Mutations in a nanobody modelled against a Chloroflexota Fe-S cluster protector protein

The starting design is a 122-residue nanobody that lays its CDR3 across helices of the target, the Fe-S cluster protector protein of a Chloroflexota bacterium, while its CDR1 meets an adjoining loop. All structures and binding outcomes described here are predicted by computation, and none is measured.

Target sequence: MGGGVRSEGPAVSVCSPAASDMSSIVCVRCGRIAEPMSEPPTGGPLGRQVQASVCPDCWAEWREVSGRVIAHYGLNMGNPDHRHQLRELMKEFLNLASGHQDQAGQ

Starting design: QVQLQESGGGLVQAGGSLRLSCAVSGSTVRNYNMDWYRQAPGKQRELVASLTTGGSTNYADSVKGRFTITRDNAKNTVYLQMNSLKPEDTAVYYCHAYITFRILPGVKIDYWGQGTQVTVSS

This is the structural model for those sequences.
Amino acid sequence: MGGGVRSEGPAVSVCSPAASDMSSIVCVRCGRIAEPMSEPPTGGPLGRQVQASVCPDCWAEWREVSGRVIAHYGLNMGNPDHRHQLRELMKEFLNLASGHQDQAGQ
Amino acid sequence: QVQLQESGGGLVQAGGSLRLSCAVSGSTVRNYNMDWYRQAPGKQRELVASLTTGGSTNYADSVKGRFTITRDNAKNTVYLQMNSLKPEDTAVYYCHAYITFRILPGVKIDYWGQGTQVTVSS
Repeated sequence: MGGGVRSEGPAVSVCSPAASDMSSIVCVRCGRIAEPMSEPPTGGPLGRQVQASVCPDCWAEWREVSGRVIAHYGLNMGNPDHRHQLRELMKEFLNLASGHQDQAGQ
Repeated sequence: QVQLQESGGGLVQAGGSLRLSCAVSGSTVRNYNMDWYRQAPGKQRELVASLTTGGSTNYADSVKGRFTITRDNAKNTVYLQMNSLKPEDTAVYYCHAYITFRILPGVKIDYWGQGTQVTVSS
């Protein structure tokens, strides 16, 4: 069975940007134009803020840095105060909290 | 993973010039405080030049007026221009990057390059 199945569509020499490509962001940390992450990388309003503002490469860097912070300071991720501290460090690292602490609503 | 790669070391005659480069990968150089350190044989490592994220520079007294640290964000690279070199400048030169946090001031995350040898002959 040598079946000469020819499946040939028109040659597509370029992928035109779709509307989703026009949703590119300027990363608030590195300043480069990038495609945003497809899902919020962490929960809640902060996760949506990161998705809208931070490129995947800077998020990956935060993941690496956060591991070093947790290990160095002995943070316990079962401790809600330690999770809050790490979240605040994340905001500073990613340039989401420009030099001032903003209060989340109670 | 942030990595630092030094280059531009070598042998140079006293009074000559050399430019060291530190290429940064895995991050953007503009967000790190950048230093050059050096270590001569049998001596402790010493800070040579620093450049903060805000653009402030500082130099060891032994190199003031001769060395200049700069950052090129487009090339993601830090340079150390070394002029009027002396035999006493002979050392391994290390690039160093670090970030600190206002919320936890004791937190410091840093990275080191492997070093590049500078040898100044008289």

Numbering runs sequentially along each chain and follows no antibody scheme. In CDR3, Ile99, Phe101, Leu104, Val107 and Ile109 cover a nonpolar surface formed by target Val65, Val69, Tyr73, Leu89 and Phe93, and the backbone hydrogen-bonds to target Arg68, Tyr73 and Glu92. CDR1 makes mostly polar contacts around target Arg29, Cys30 and Glu61. Each design mutates the incumbent, the best nanobody so far.

1. Ser27→Asp replaces a CDR1 serine that hydrogen-bonds to target Arg29 and Glu61. Predicted affinity falls, and the starting design remains the incumbent. Asp27 trades those bonds for a salt bridge with target Arg68, and binder Tyr32 also loses its bond to Glu61. Repulsion between aspartate and Glu61 may displace the loop.

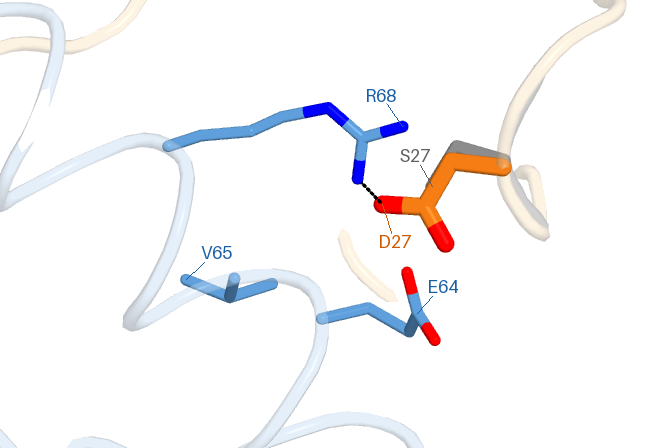
Ser27→Asp with target Glu64, Val65 and Arg68, the old binder overlaid on the new pose; the old side chain is gray, the new one orange and target residues blue. Dashes in these pictures mark polar contacts in a single prediction; a bond that most other predictions lack is treated as absent in the text.

2. Ile109→Thr and Asp110→Lys alter CDR3, where the isoleucine rests against target Val65, Arg68 and Val69 and the aspartate's backbone bonds to Arg68. The predicted effect is strongly negative, and neither is kept. Thr109 loses Val69, and Lys110 only grazes Arg68. Reduced nonpolar contact and a positive charge beside arginine could both contribute.

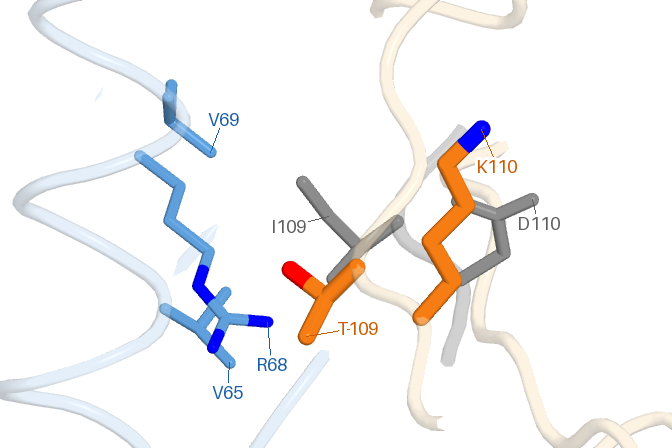
Ile109→Thr and Asp110→Lys with target Val65, Arg68 and Val69.

3. Asn31→Glu changes a CDR1 residue that lies against target Arg29 and hydrogen-bonds to its backbone. Predicted affinity is about the same, so the incumbent stays. Glu31 still touches Arg29 but lacks the hydrogen bond, which suggests that this bond matters little.

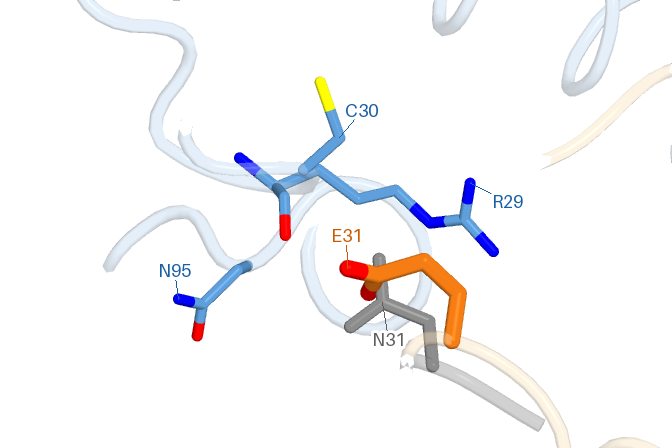
Asn31→Glu with target Arg29, Cys30 and Asn95.

4. Thr28→Ile makes a CDR1 residue touching target Cys30 larger and nonpolar. The mutation is expected neither to help nor to hurt and is not retained. Ile28 contacts target Arg32 instead, binder Tyr32 settles against target Glu61, and binder Asn31 loses its bond to the target Arg29 backbone. These shifts may simply cancel.

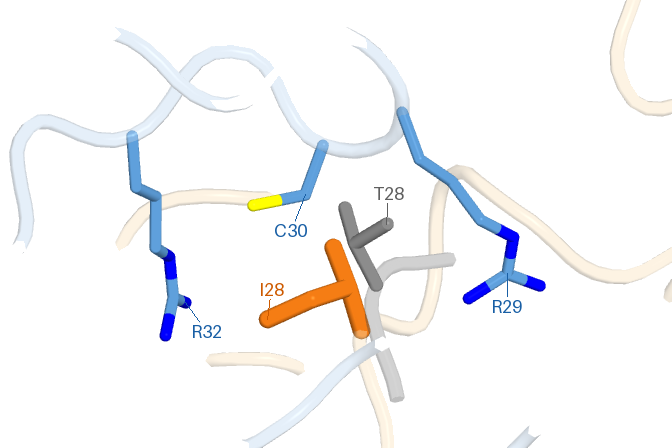
Thr28→Ile with target Arg29, Cys30 and Arg32.

5. Tyr32→Phe removes the hydroxyl from a CDR1 residue bonded to target Glu61, and Leu104→Gly removes a CDR3 side chain resting on target Leu89. By the model, this design is far less likely to bind, and it is discarded. The nanobody cannot be placed reliably, so its contacts are unknown. Glycine may uncover Leu89 and loosen CDR3, although neither mutation is tested alone.

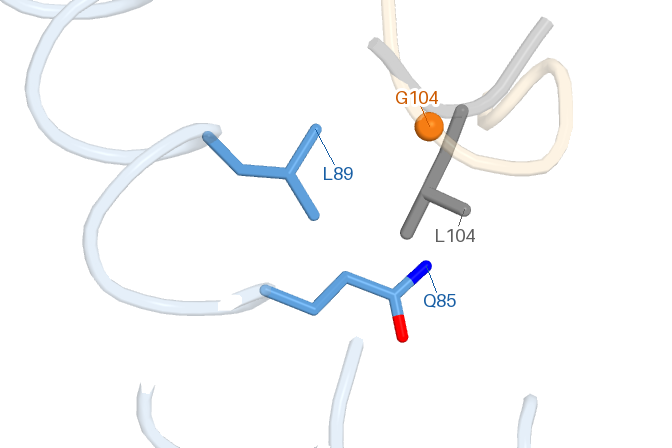
Leu104→Gly with target Gln85 and Leu89.

6. Tyr32→Ile replaces the same partner of target Glu61, while Arg102→Lys changes a CDR3 residue that lies against target Glu92 and bonds to it through the backbone. Predicted affinity rises, and this design becomes the incumbent. Ile32 only brushes target Arg29, and Lys102 preserves the Glu92 contacts. Binder Phe101 now reaches target Trp62 and binder Tyr111 bonds to target Glu64, although binder Ile109 leaves target Val65. The gain may reflect a reseating of CDR3 that cannot be assigned to either mutation.

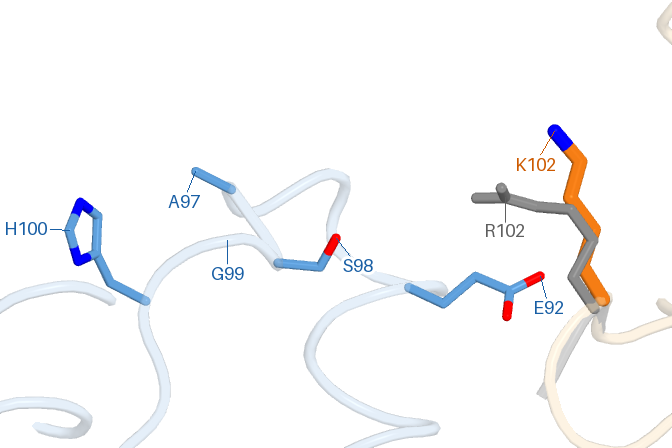
Arg102→Lys with target Glu92 and Ala97 through His100.

7. Phe101→Val shrinks a CDR3 side chain nestled among target Trp62, Leu89, Glu92 and Phe93, and Asp110→Glu lengthens the residue whose backbone bonds to target Arg68. Predicted affinity falls sharply, and both are dropped. No dependable structure of the complex emerges. Valine probably cannot fill the space left by the ring, though Glu110 may share responsibility.

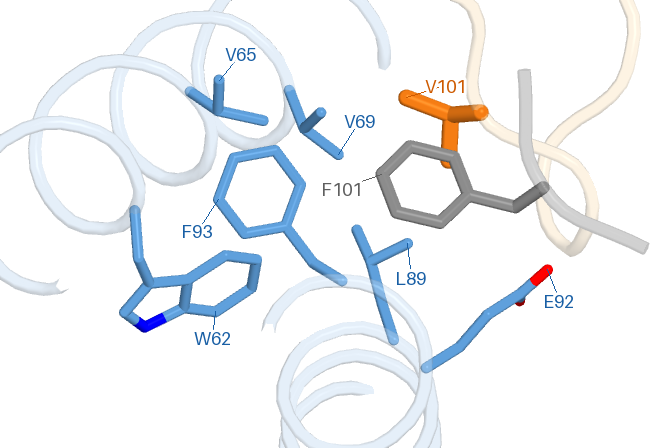
Phe101→Val with target Trp62, Leu89, Glu92 and Phe93 among the residues drawn.

8. Ile99→Val and Val107→Trp resize CDR3 residues, the first touching target Phe93 and the second target Val69 and Tyr73. The pair is expected to hurt, and the incumbent stands. Both positions keep their partners, Trp107 adds contact and a hydrogen bond with target His72, and binder Phe101 gains target Val65. However, binder Ile103 and Tyr111 lose their respective bonds to target Glu92 and Glu64, and binder Ile109 leaves Val69. The bulky indole may push the rest of the loop out of position.

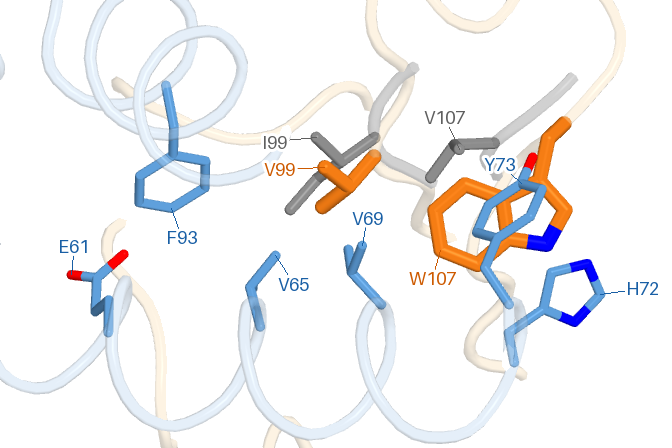
Ile99→Val and Val107→Trp with target Glu61, Val65, Val69, His72, Tyr73 and Phe93.

9. Thr28→Leu alters the CDR1 contact with target Cys30, and Tyr111→Leu replaces a CDR3 ring that lies against target Glu64 and Arg68 and hydrogen-bonds to Glu64. The predicted effect is large and negative, and neither is retained. The model settles on no clear binding mode. Because the similar isoleucine is tolerated at position 28, loss of the tyrosine seems the likelier cause.

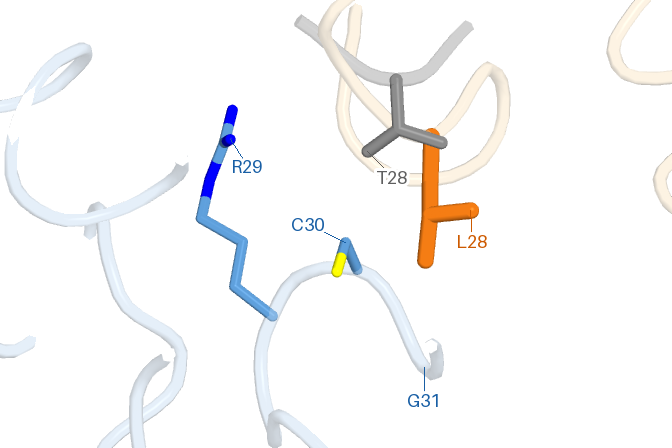
Thr28→Leu with target Arg29, Cys30 and Gly31.

10. Gly106→Ser adds a small side chain where the CDR3 backbone bonds to target Tyr73. Predicted affinity holds roughly steady, and glycine stays. Ser106 makes the same bond, presumably because it requires only the main chain.

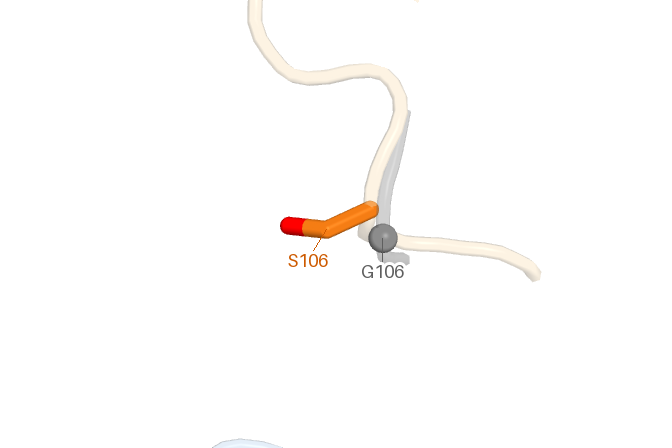
Gly106→Ser, with no target residue near enough to be drawn.

11. Ser27→His replaces a CDR1 hydrogen-bond partner of target Glu61, and Lys102→Tyr replaces the CDR3 side chain lying along target Glu92. This design is less likely to bind, by the model, and is set aside. His27 bonds to target Arg29 and merely rests on Glu61, which gains a bond from the binder Thr28 backbone. Tyr102 keeps its backbone bond to Glu92 but no longer lies against it. Either ring may fit less well than the residue it replaces.

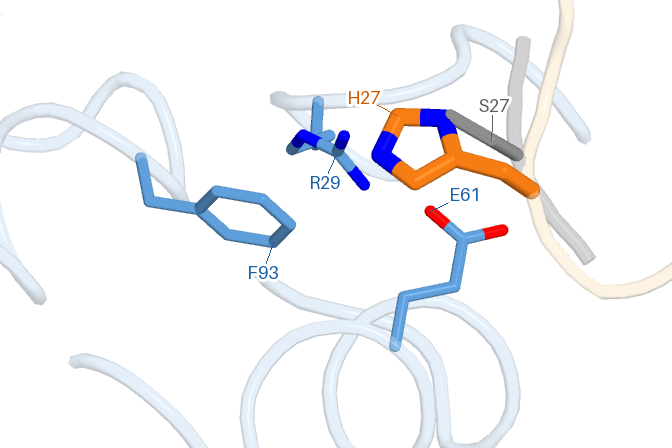
Ser27→His with target Arg29, Glu61 and Phe93.

12. Gly26→Phe places a ring at a CDR1 position that hardly reaches target Glu61. The predicted effect is positive, and the mutation joins the incumbent. Phe26 makes equally marginal contact with Glu61, so the contacts do not explain the gain. Replacing a flexible glycine might steady the loop.

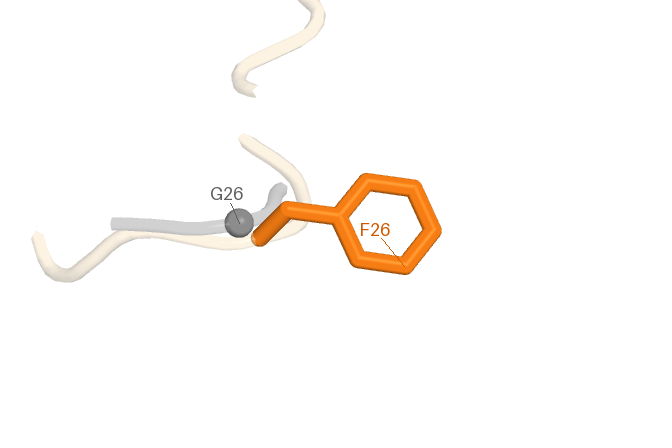
Gly26→Phe, with no target residue within drawing range.

13. Phe26→Tyr adds a hydroxyl to that peripheral ring, and Ile99→Arg puts a charge where CDR3 meets target Phe93. Predicted affinity falls steeply, leaving the incumbent unchanged. Tyr26 remains peripheral. Arg99 touches target Val65 and Phe93 and forms a salt bridge with target Glu61, but sits near the like-charged target Arg29. Binder Phe101 loses target Trp62, binder Ile109 loses target Val69, and binder Asp110 loses its bond to target Arg68. A long, charged side chain at this nonpolar site is the more plausible cause.

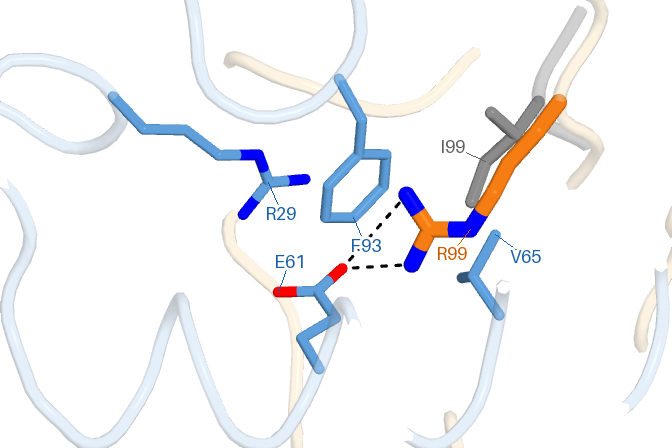
Ile99→Arg with target Arg29, Glu61, Val65 and Phe93.

14. Val29→Phe enlarges a CDR1 residue with no consistent target contact, while Ile103→Tyr changes a CDR3 residue that touches target Glu88 and Leu89 and bonds through its backbone to target Glu92. Together they are expected to help, and both are carried forward. Tyr103 keeps those contacts, reaches target Gln85 and hydrogen-bonds to target His84. Phe29 still has no steady partner, but binder Phe26 and Ser27 settle against target Glu61 and Cys30, respectively, as binder Asn31 loosens its hold on target Arg29. The tyrosine's reach offers the simplest explanation, although Phe29 may help shape CDR1.

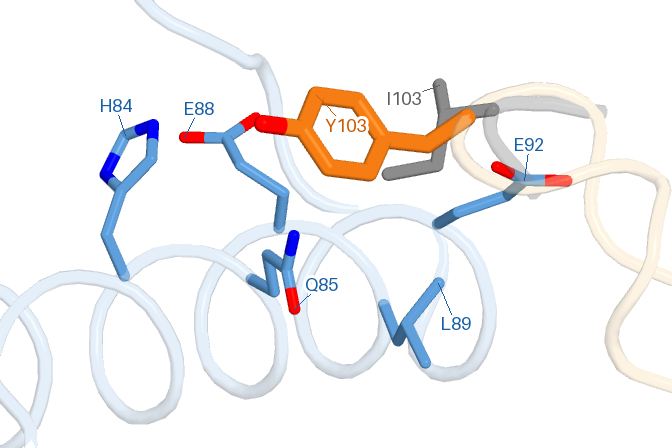
Ile103→Tyr with target His84, Gln85, Glu88, Leu89 and Glu92.

15. Ile109→Asn puts an amide where CDR3 rests on target Arg68 and Val69. Predicted affinity falls, so isoleucine stays. Asn109 hydrogen-bonds to Arg68 and the target Val65 backbone but loses Val69, and binder Tyr111 parts from target Glu64. Thr109 also loses Val69 in design 2, suggesting that polar groups are poor substitutes for nonpolar contact here.

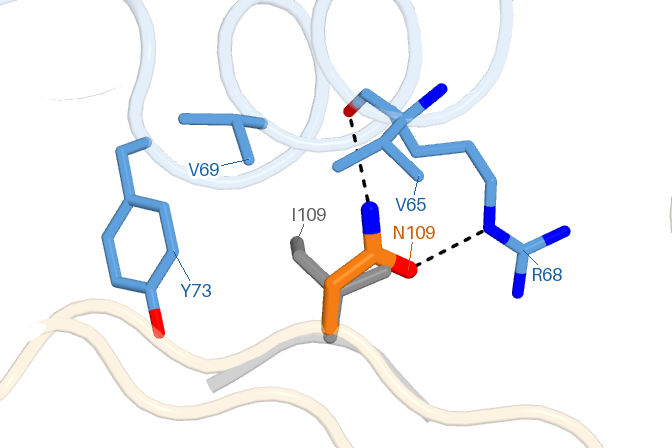
Ile109→Asn with target Val65, Arg68, Val69 and Tyr73.

16. Asn31→Ile replaces a CDR1 residue that now touches target Phe93 and hydrogen-bonds to its backbone and to target Arg29. The predicted effect is about neutral, and the mutation is not kept. Ile31 retains only the contact with Phe93, while binder Arg30 moves its bonding from the backbone of target Arg29 to that of target Glu92 and Phe93, possibly compensating.

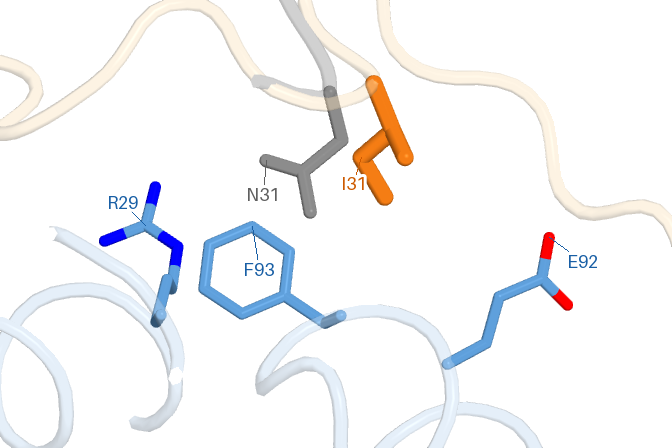
Asn31→Ile with target Arg29, Glu92 and Phe93.

The best design overall is design 14, which carries Gly26→Phe, Val29→Phe, Tyr32→Ile, Arg102→Lys and Ile103→Tyr. By the model, it is far more likely to bind than the starting design, and its interface is predicted with confidence.

Final design: QVQLQESGGGLVQAGGSLRLSCAVSFSTFRNINMDWYRQAPGKQRELVASLTTGGSTNYADSVKGRFTITRDNAKNTVYLQMNSLKPEDTAVYYCHAYITFKYLPGVKIDYWGQGTQVTVSS

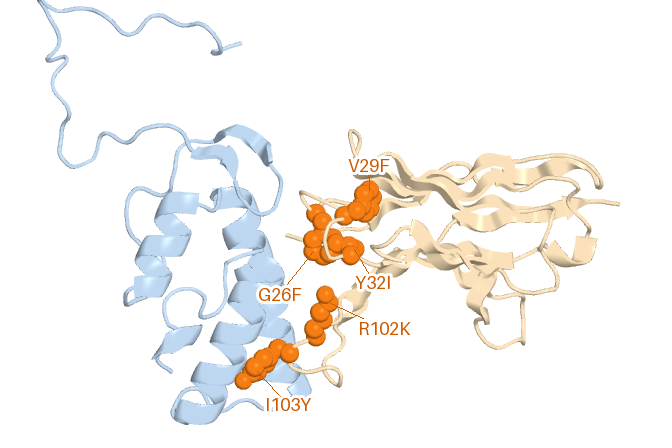
The final complex, with the target pale blue, the binder pale orange and side chains that differ from the start as orange spheres.

The predictions favor a binder whose CDR3 covers the target's helices with well-fitted nonpolar side chains: isoleucine at 99 against target Val65 and Phe93, phenylalanine at 101 among target Trp62, Leu89 and Phe93, leucine at 104 on target Leu89, and valine at 107 and isoleucine at 109 on target Val69. At the margins they favor tyrosines at 103 and 111, which combine ring contact with hydrogen bonds to target His84 and Glu64, respectively. Intact backbone bonds to target Arg68, Tyr73 and Glu92 complete the pattern. Except at 109, these side-chain preferences are inferred from paired mutations.

In CDR1 the predictions favor phenylalanine at 26 and serine at 27, while positions 28 and 31 tolerate some change. They disfavor aspartate at 27 and polar residues at 109 and, less certainly, arginine at 99, tryptophan at 107 and smaller side chains at 101, 104 or 111. A new salt bridge or hydrogen bond is not expected to help when it comes at the expense of the nonpolar fit of CDR3.